# Changes to an antibody Fv at its interface with a PepSY domain

The target is a PepSY domain-containing protein from Chloroflexota.

Target sequence: MSPSETASQAAQAELARRLNVSAEQIQVVSIESVEWPDASLGCPQPGQMYIQVITPGYKVTLSAAGQRYEVHTDLKGRAVMCR

Starting Fv, numbered sequentially along each chain: VH: EVQLVESGGGLIQPGGSLRLSCVVSGFTFNIISLSWIRQAPGKGLEWVSVIYFSGTTYYADSVKGRFTISRDSSQNTLYLQMNSLRAEDTAVYYCAREYGGRIAWGQGTLVTVSS VL: DIQMTQSPSPLSASVGDRVTITCQASQDVSSFVNWYQQKPGKAPKLLIHDASTLAAGVPSRFSGSGSGTDFTFTISSLQPEDIATYYCQQSNSYPYTFGGGTKVEIK

The predicted pose of the binder on its target:
């Protein structure tokens, strides 16, 4: 599987878990390559320290029930949502 | 680079039907969500409909039941079937793709609904 | 549906003026607001996405800010080629909705 396919699947799984829905209820809108400034993947949490290494990944835009969600990934399928 | 070229606009009487086409090039058609957005003369922009890679569709309330969005992957073409046309449907219709919530626009095709 | 209320409309300004356009969403849209420029007879062109990020190739005199419900678009020094209508758009939820537009004219 390509890194973008891995990222898309990880993002859909993370959103599905967050919303308690099946992956079939989630639409992929876009997948964009991003170089995150650190290991937080653009979603730093207060009081946490992150390795300051540019981290290649993806910004995955998803739709569920017509609402937009944004999931940030690295190349290996780690997925985070800032909110 | 993705290019979007609309066609099929024209003059039609109220109650009539018209099918708009949009030829998509430069990307695989099936990966991109595709939309129709319209602009009445001298007015603002109104989102009309979207179709996703999955085939799932959404419509603005103003066109539900009258308009159908579809696509033909073999010809890389997006369609908008417009039935029961009304004067208020008069607009330039843009084919559009979405990326990250942003919109990339075609050049538009004019639909005029008038007696 | 999320209503996007844009002001002023229209706007007249002189070359070199700072131009400010605001957009207010009827509910929280996070930072999911884009700004487009449209010249007569042309399709809209993206200038700003996600409230404040400048699109590729867009001059730095254009900027945006805001989150939640209140958003601002600014041209720091109006140029003759900036005569156009400007639209905000929320991308938080379908249907995506646009502001009513601000036609910017040179005095």
């Amino acid at each position: 599987m390509s890194p973008s396919e891995t990222a898309s699947q990880a993002a859909q799984a993370e959103l599905a878990r967050r919303l308690n829905v099946s992956a079939e209820q989630i639409q992929v809108v876009s997948i964009e390559s991003v170089e995150w400034p650190d290991a937080s993947l653009g979603c730093p949490q207060p009081g946490q320290m992150y390795i300051q290494v540019i981290t290649p990944g993806y910004k995955v835009t998803l739709s569920a029930a017509g609402q937009r969600y944004e999931v940030h990934t690295d190349l290996k399928g780690r997925a985070v949502m800032c909110r | 680079e993705v290019q979007l070229v609309e066609s099929g606009g024209g003059l039609i009487q109220p109650g009539g039907s018209l099918r708009l086409s949009c030829v998509v090039s430069g990307f695989t058609f099936n990966i991109i969500s595709l939309s129709w957005i319209r602009q009445a003369p001298g007015k603002g922009l109104e989102w009309v409909s979207v179709i996703y890679f999955s085939g799932t569709t959404y419509y603005a309330d103003s066109v539900k039941g009258r308009f159908t969005i579809s696509r033909d992957s073999s010809q890389n073409t997006l369609y908008l079937q417009m039935n029961s046309l009304r004067a208020e449907d008069t607009a330039v219709y843009y084919c559009a793709r979405e990326y990250g919530g942003r919109i990339a626009w075609g050049q538009g095709t004019l639909v005029t609904v008038s007696s | 549906d999320i209503q996007m209320t844009q002001s002023p409309s229209p706007l007249s300004a002189s070359v070199g003026d700072r131009v400010t356009i605001t957009c207010q969403a009827s509910q929280d849209v996070s930072s999911f607001v884009n700004w487009y420029q449209q010249k007569p007879g042309k399709a809209p062109k993206l200038l700003i996405h996600d409230a404040s990020t400048l699109a590729a190739g867009v001059p730095s005199r254009f900027s945006g800010s805001g989150s939640g419900t209140d958003f601002t678009f600014t041209i720091s020094s109006l140029q003759p080629e900036d005569i156009a209508t400007y639209y905000c758009q929320q991308s938080n939820s379908y249907p995506y909705t646009f502001g009513g537009g601000t036609k910017v004219e040179i005095k």

All structures and binding effects described here are predicted by computation rather than measured in the laboratory.

## 1. VH S54V

VH S54, in CDR-H2, hydrogen-bonds to target Q27. With S54V, the binder's predicted hold on the target is about the same. Valine has no hydroxyl and only grazes Q27, while VH Y52 gains contact with target V29. The hydrogen bond appears dispensable or compensated, and serine is retained.

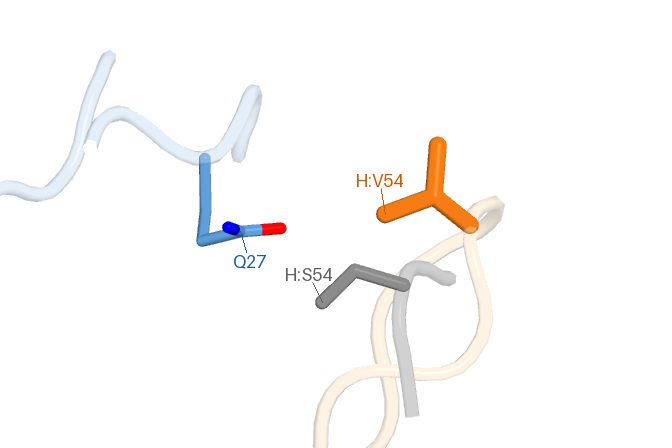
VH S54V beside target Q27, with the old side chain gray, the new one orange and target residues blue. The close-ups each come from a single predicted structure, whose polar contacts are dashed; the text counts only contacts that most of the models share.

## 2. VL F32W

VL F32, in CDR-L1, rests against target R68. The F32W variant is predicted to bind better and becomes the current lead. The larger indole spans target R68, Y69 and E70, probably gaining by covering more of this strand. Across the interface, VH I31 meets target I31, VH Y52 meets target V29, and VH S33 hydrogen-bonds to the V29 backbone.

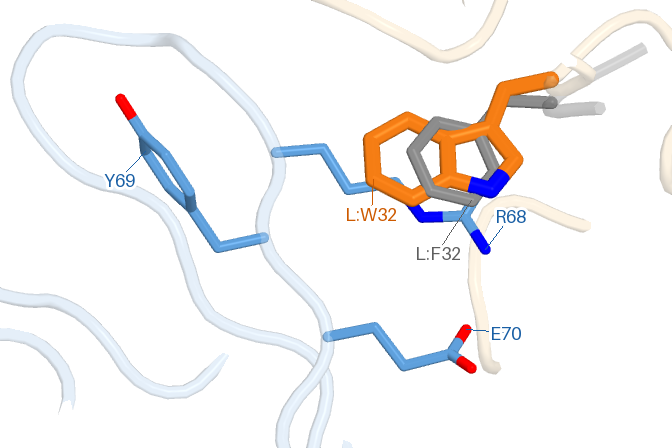
VL F32W with target R68, Y69 and E70.

## 3. VL D50N

VL D50, in CDR-L2, forms a salt bridge with target R68. The modelled binding of the D50N variant is far weaker than that of the current lead, and no reliable bound arrangement emerges. Asparagine is close to aspartate in size but neutral, which suggests that the negative charge matters here. D50 stays.

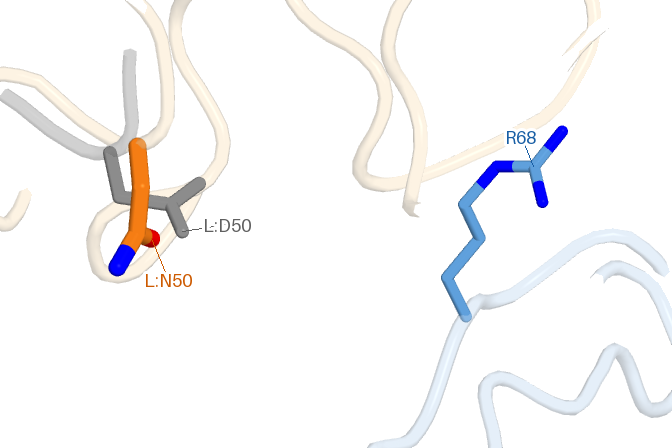
VL D50N with target R68.

## 4. VL S93N

VL S93, in CDR-L3, lies against target Q67. Introducing S93N gives a binder expected to perform much like the current lead. Asparagine keeps that contact, while VH Y58 loses touch with target G66. The amide seems to add nothing useful and is not adopted.

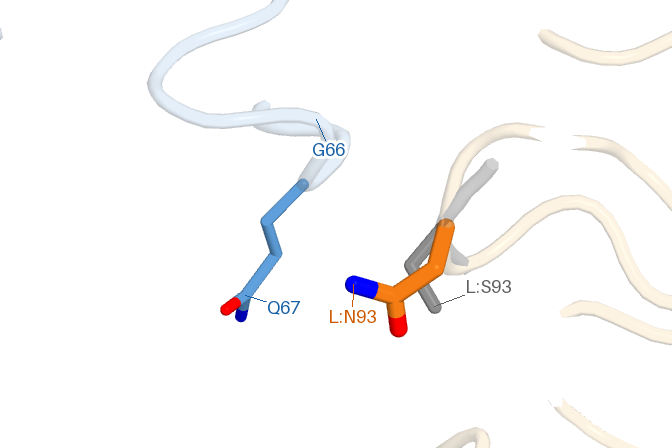
VL S93N with target G66 and Q67.

## 5. VH S33M and VL Y94N

VH S33, in CDR-H1, contacts target V29 and hydrogen-bonds to its backbone. VL Y94, in CDR-L3, sits against target G66 and shares a backbone hydrogen bond with it. S33M and Y94N together bring predicted binding down. N94 preserves both G66 interactions, but M33 touches V29 without hydrogen-bonding, and VH Y58 loses G66. Methionine may be too bulky here, although either change could be responsible. Both are dropped.

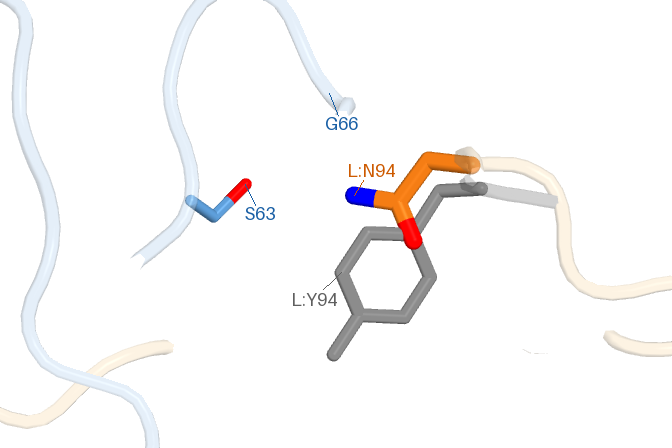
VL Y94N with target S63 and G66.

## 6. VH G101E and VH R102N

In CDR-H3, VH G101 brushes target R68 and VH R102 forms a salt bridge with target E32. According to the prediction, G101E with R102N makes the binder far worse at holding the target, and its placement becomes uncertain. Replacing glycine restricts the loop, and the pair shifts its charge toward negative near E32. These effects cannot be separated, and the current lead stands.

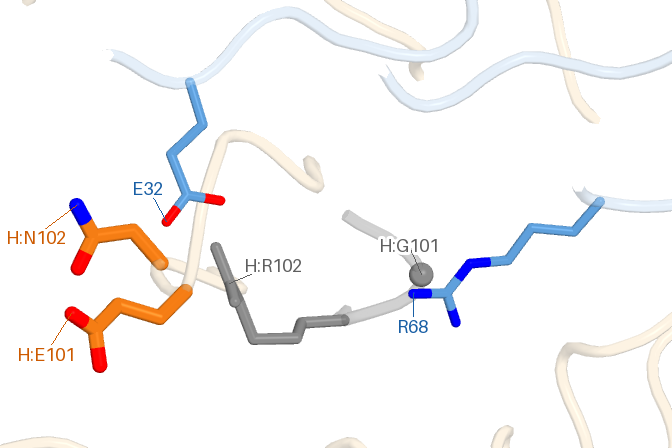
VH G101E and R102N laid onto the earlier design's pose, with target E32 and R68.

## 7. VL N92Y

VL N92, in CDR-L3, makes a backbone-to-backbone hydrogen bond with target R68. With N92Y, the computed hold is essentially unchanged. Tyrosine keeps that bond and both touches and hydrogen-bonds to target Q67, while VH S33 loses a hydrogen bond to the target V29 backbone. The gains and loss may cancel, and asparagine remains.

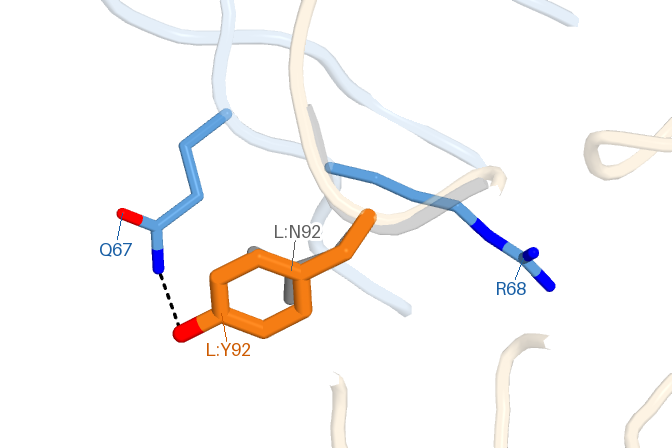
VL N92Y with target Q67 and R68.

## 8. VH T56Y and VL S91E

VH T56, in CDR-H2, leans on target Q27, and VL S91, in CDR-L3, hydrogen-bonds to target R68. The variant carrying T56Y and S91E is predicted to bind far worse, with no dependable model of the complex. Glutamate could in principle pair with arginine, but both changes enlarge residues already touching the target, so crowding at either site is plausible. Neither is kept.

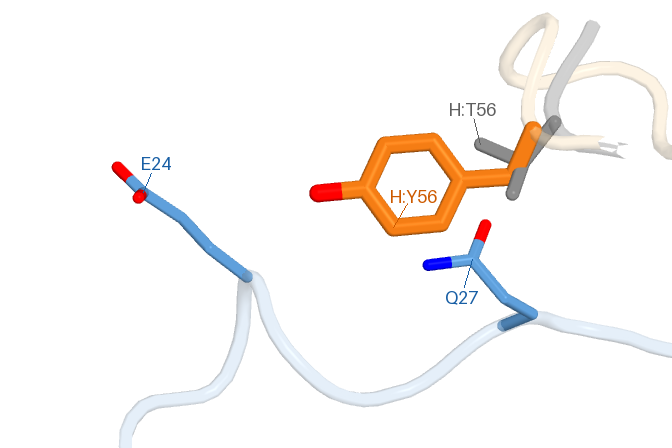
VH T56Y with target E24 and Q27.

## 9. VH I31H and VL S31D

VH I31, in CDR-H1, contacts target I31, whereas VL S31, in CDR-L1, has no persistent partner. Modelled binding with I31H and S31D is stronger, making this variant the current lead.

The histidine reaches target V28 as well as I31, while the aspartate makes no stable contact. Broader coverage by the ring may help, but neither change is tested alone. The gain comes although VH R102 approaches the similarly charged target K59, VH Y58 leaves target G66, and VL D50 loses its bridge to target R68. The value of D50 therefore seems not to rest on that bridge alone.

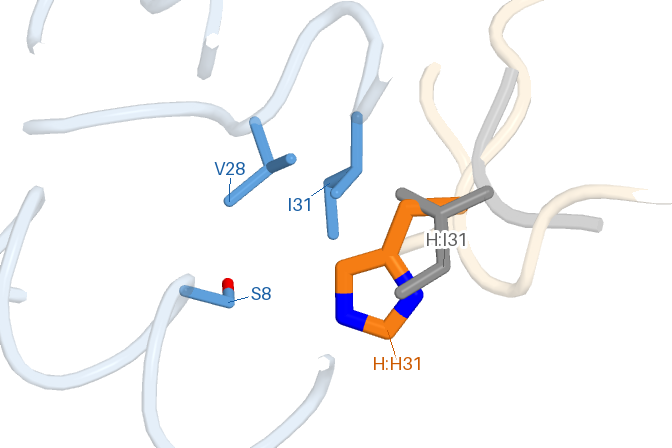
VH I31H with target S8, V28 and I31.

## 10. VH Y99G and VL S91D

VH Y99, in CDR-H3, lies against target E32, and VL S91 hydrogen-bonds to target R68. Introducing Y99G and S91D yields a much weaker predicted binder whose position on the target is unresolved. Glycine removes an aromatic surface, and aspartate brings a charge that may be hard to accommodate. Both variants with an acid at VL 91 fare badly, but each carries a second change. The pair is discarded.

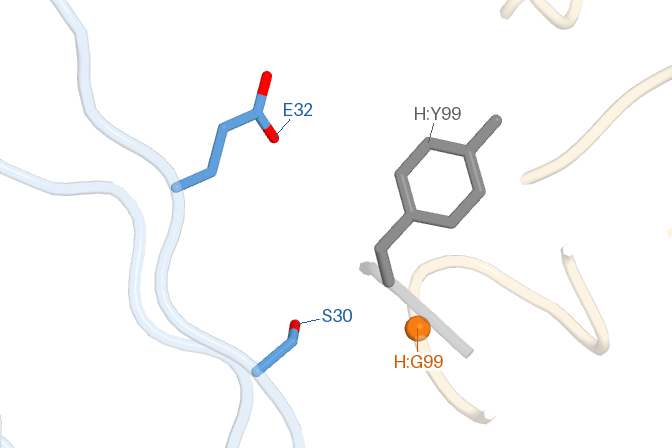
VH Y99G with target S30 and E32.

## 11. VH H31F and VH E98D

VH H31 contacts target V28 and I31, and VH E98, in CDR-H3, contacts target V29. H31F with E98D lowers predicted binding relative to the current lead. Phenylalanine keeps both contacts, but the shorter aspartate scarcely reaches V29. VL D50 regains its bridge to target R68, and VH R102 moves away from target K59. Lost reach at VH 98 or lost polarity at VH 31 could outweigh these benefits, and neither change is kept.

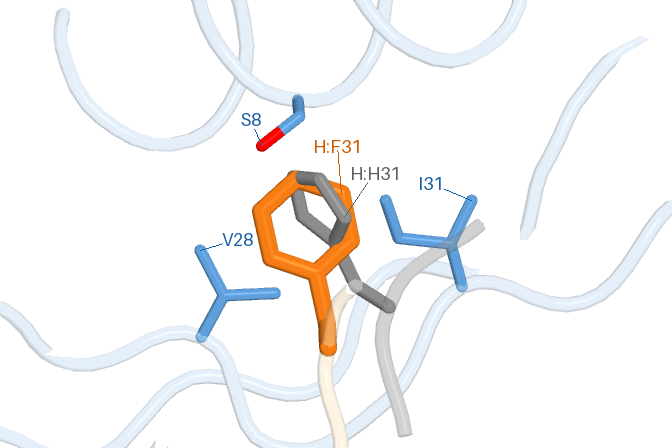
VH H31F with target S8, V28 and I31.

## 12. VL S93W

VL S93 now only skims target G66, Q67 and R68. According to the prediction, S93W leaves the binder about as good at holding the target. Tryptophan settles against G66 and Q67, VH F53 meets target V28, and VL Y94 meets target V29. However, VH H31 loses target I31 and VH G100 loses its backbone hydrogen bond to target S30. Contacts seem to be traded rather than added, so serine stays.

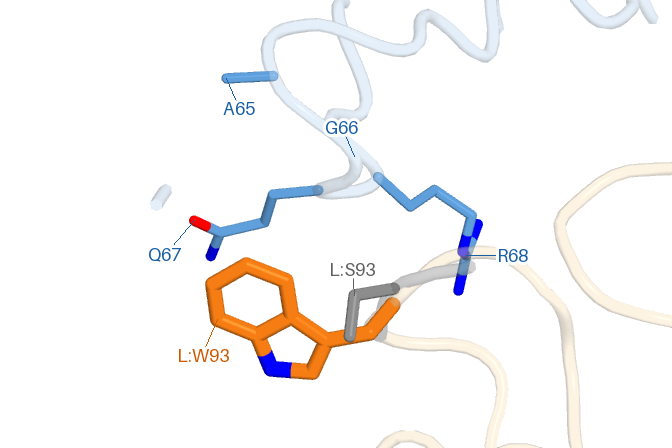
VL S93W with target A65, G66, Q67 and R68.

## 13. VH R102N and VL Y94V

VH R102 bridges to target E32 but lies near target K59, while VL Y94 touches target G66 and hydrogen-bonds to it through the backbone. With R102N and Y94V, the predicted hold tightens greatly, and this variant becomes the current lead.

N102 hardly touches E32, and V94 retains both G66 interactions. VH F53 now lies against target V28 and I31 and forms a backbone hydrogen bond with V29. VH S33 gives up its hydrogen bonds to V29, and VH Y52 leaves target Q27. Relief of repulsion from K59, or a more compact residue at VL 94, may let the binder settle differently. Neither change can be credited alone, but the poor result of variant 6 now points toward G101E or its combination with R102N.

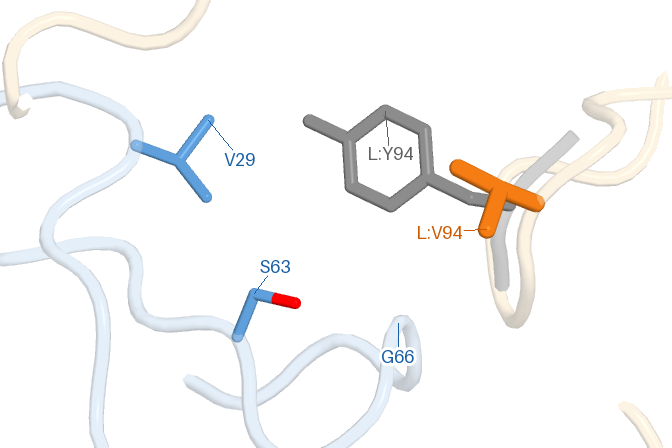
VL Y94V with target V29, S63 and G66.

## 14. VH S33A and VH F53I

VH S33 touches target V29. VH F53, in CDR-H2, covers target V28 and I31 and bonds to the V29 backbone. The S33A and F53I variant is expected to bind far worse. A33 keeps its contact and gains a backbone hydrogen bond with V29, but I53 retains only V28, and VH S54 loses its contact and hydrogen bond with V28. Loss of the ring spanning two hydrophobic residues is a likely cause, though alanine may contribute. Both changes are rejected.

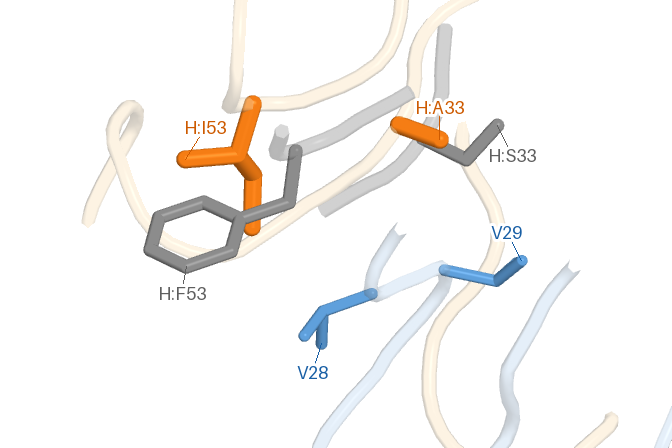
VH F53I and S33A, with the old binder laid onto the new pose, beside target V28 and V29.

## 15. VH Y99G

VH Y99 now rests on target I31 and E32 and hydrogen-bonds to the backbone of target S33. Modelled binding with Y99G alone is far weaker than that of the current lead. Glycine keeps only a faint contact with E32. The tyrosine probably supplies both packing surface and a polar anchor, and it is retained. Its removal could also account for variant 10, leaving the effect of VL S91D open.

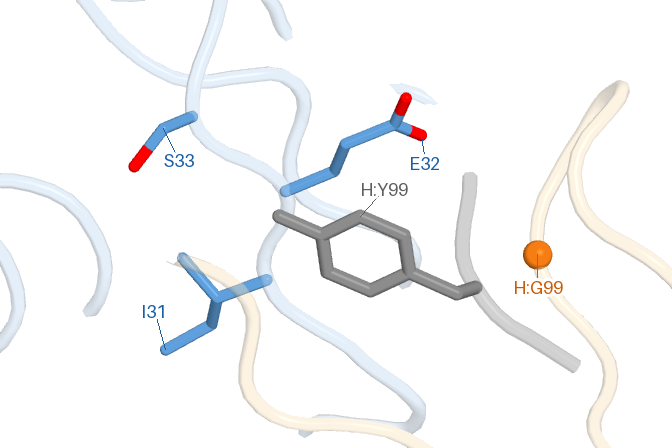
VH Y99G with target I31, E32 and S33.

## The resulting design and what the target favors

The best design is variant 13, which carries VH I31H and R102N together with VL S31D, F32W and Y94V. Its interface is modelled with confidence, and it is predicted to bind far better than the starting Fv.

Final sequence: VH: EVQLVESGGGLIQPGGSLRLSCVVSGFTFNHISLSWIRQAPGKGLEWVSVIYFSGTTYYADSVKGRFTISRDSSQNTLYLQMNSLRAEDTAVYYCAREYGGNIAWGQGTLVTVSS VL: DIQMTQSPSPLSASVGDRVTITCQASQDVSDWVNWYQQKPGKAPKLLIHDASTLAAGVPSRFSGSGSGTDFTFTISSLQPEDIATYYCQQSNSVPYTFGGGTKVEIK

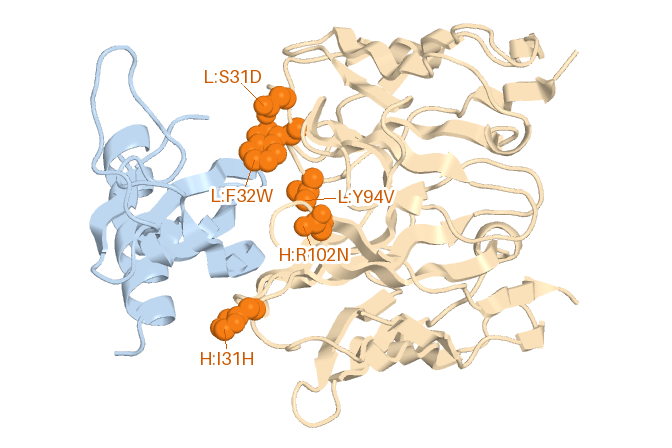
The final complex, with the target pale blue, the binder pale orange and side chains that differ from the start as orange spheres.

Along the target strand from Q27 to S33, the predictions favor aromatic side chains supported by backbone hydrogen bonds. VH H31, Y52, F53 and Y99 cover its V28, V29, I31 and E32, with the clearest evidence for Y99. The small, polar VH S54 and T56 hydrogen-bond to target Q27.

Along target G66 to E70, they favor a broad ring at VL 32 and backbone bonds from VL S91, N92 and V94. Acidic residues complement the target's arginines: in the final model, VH E98 pairs with R68, and VL D31 and D50 pair with R83. A salt bridge to target E32 is not required.

The predictions argue against neutralizing VL D50 or removing the ring of VH Y99. More tentatively, because these changes come only in pairs, they disfavor acids at VL 91 and VH 101, a bulky residue at VH 56, replacing VH S33 or F53, and shortening VH E98. Larger side chains at VL 92 and 93 are tolerated but bring no predicted gain.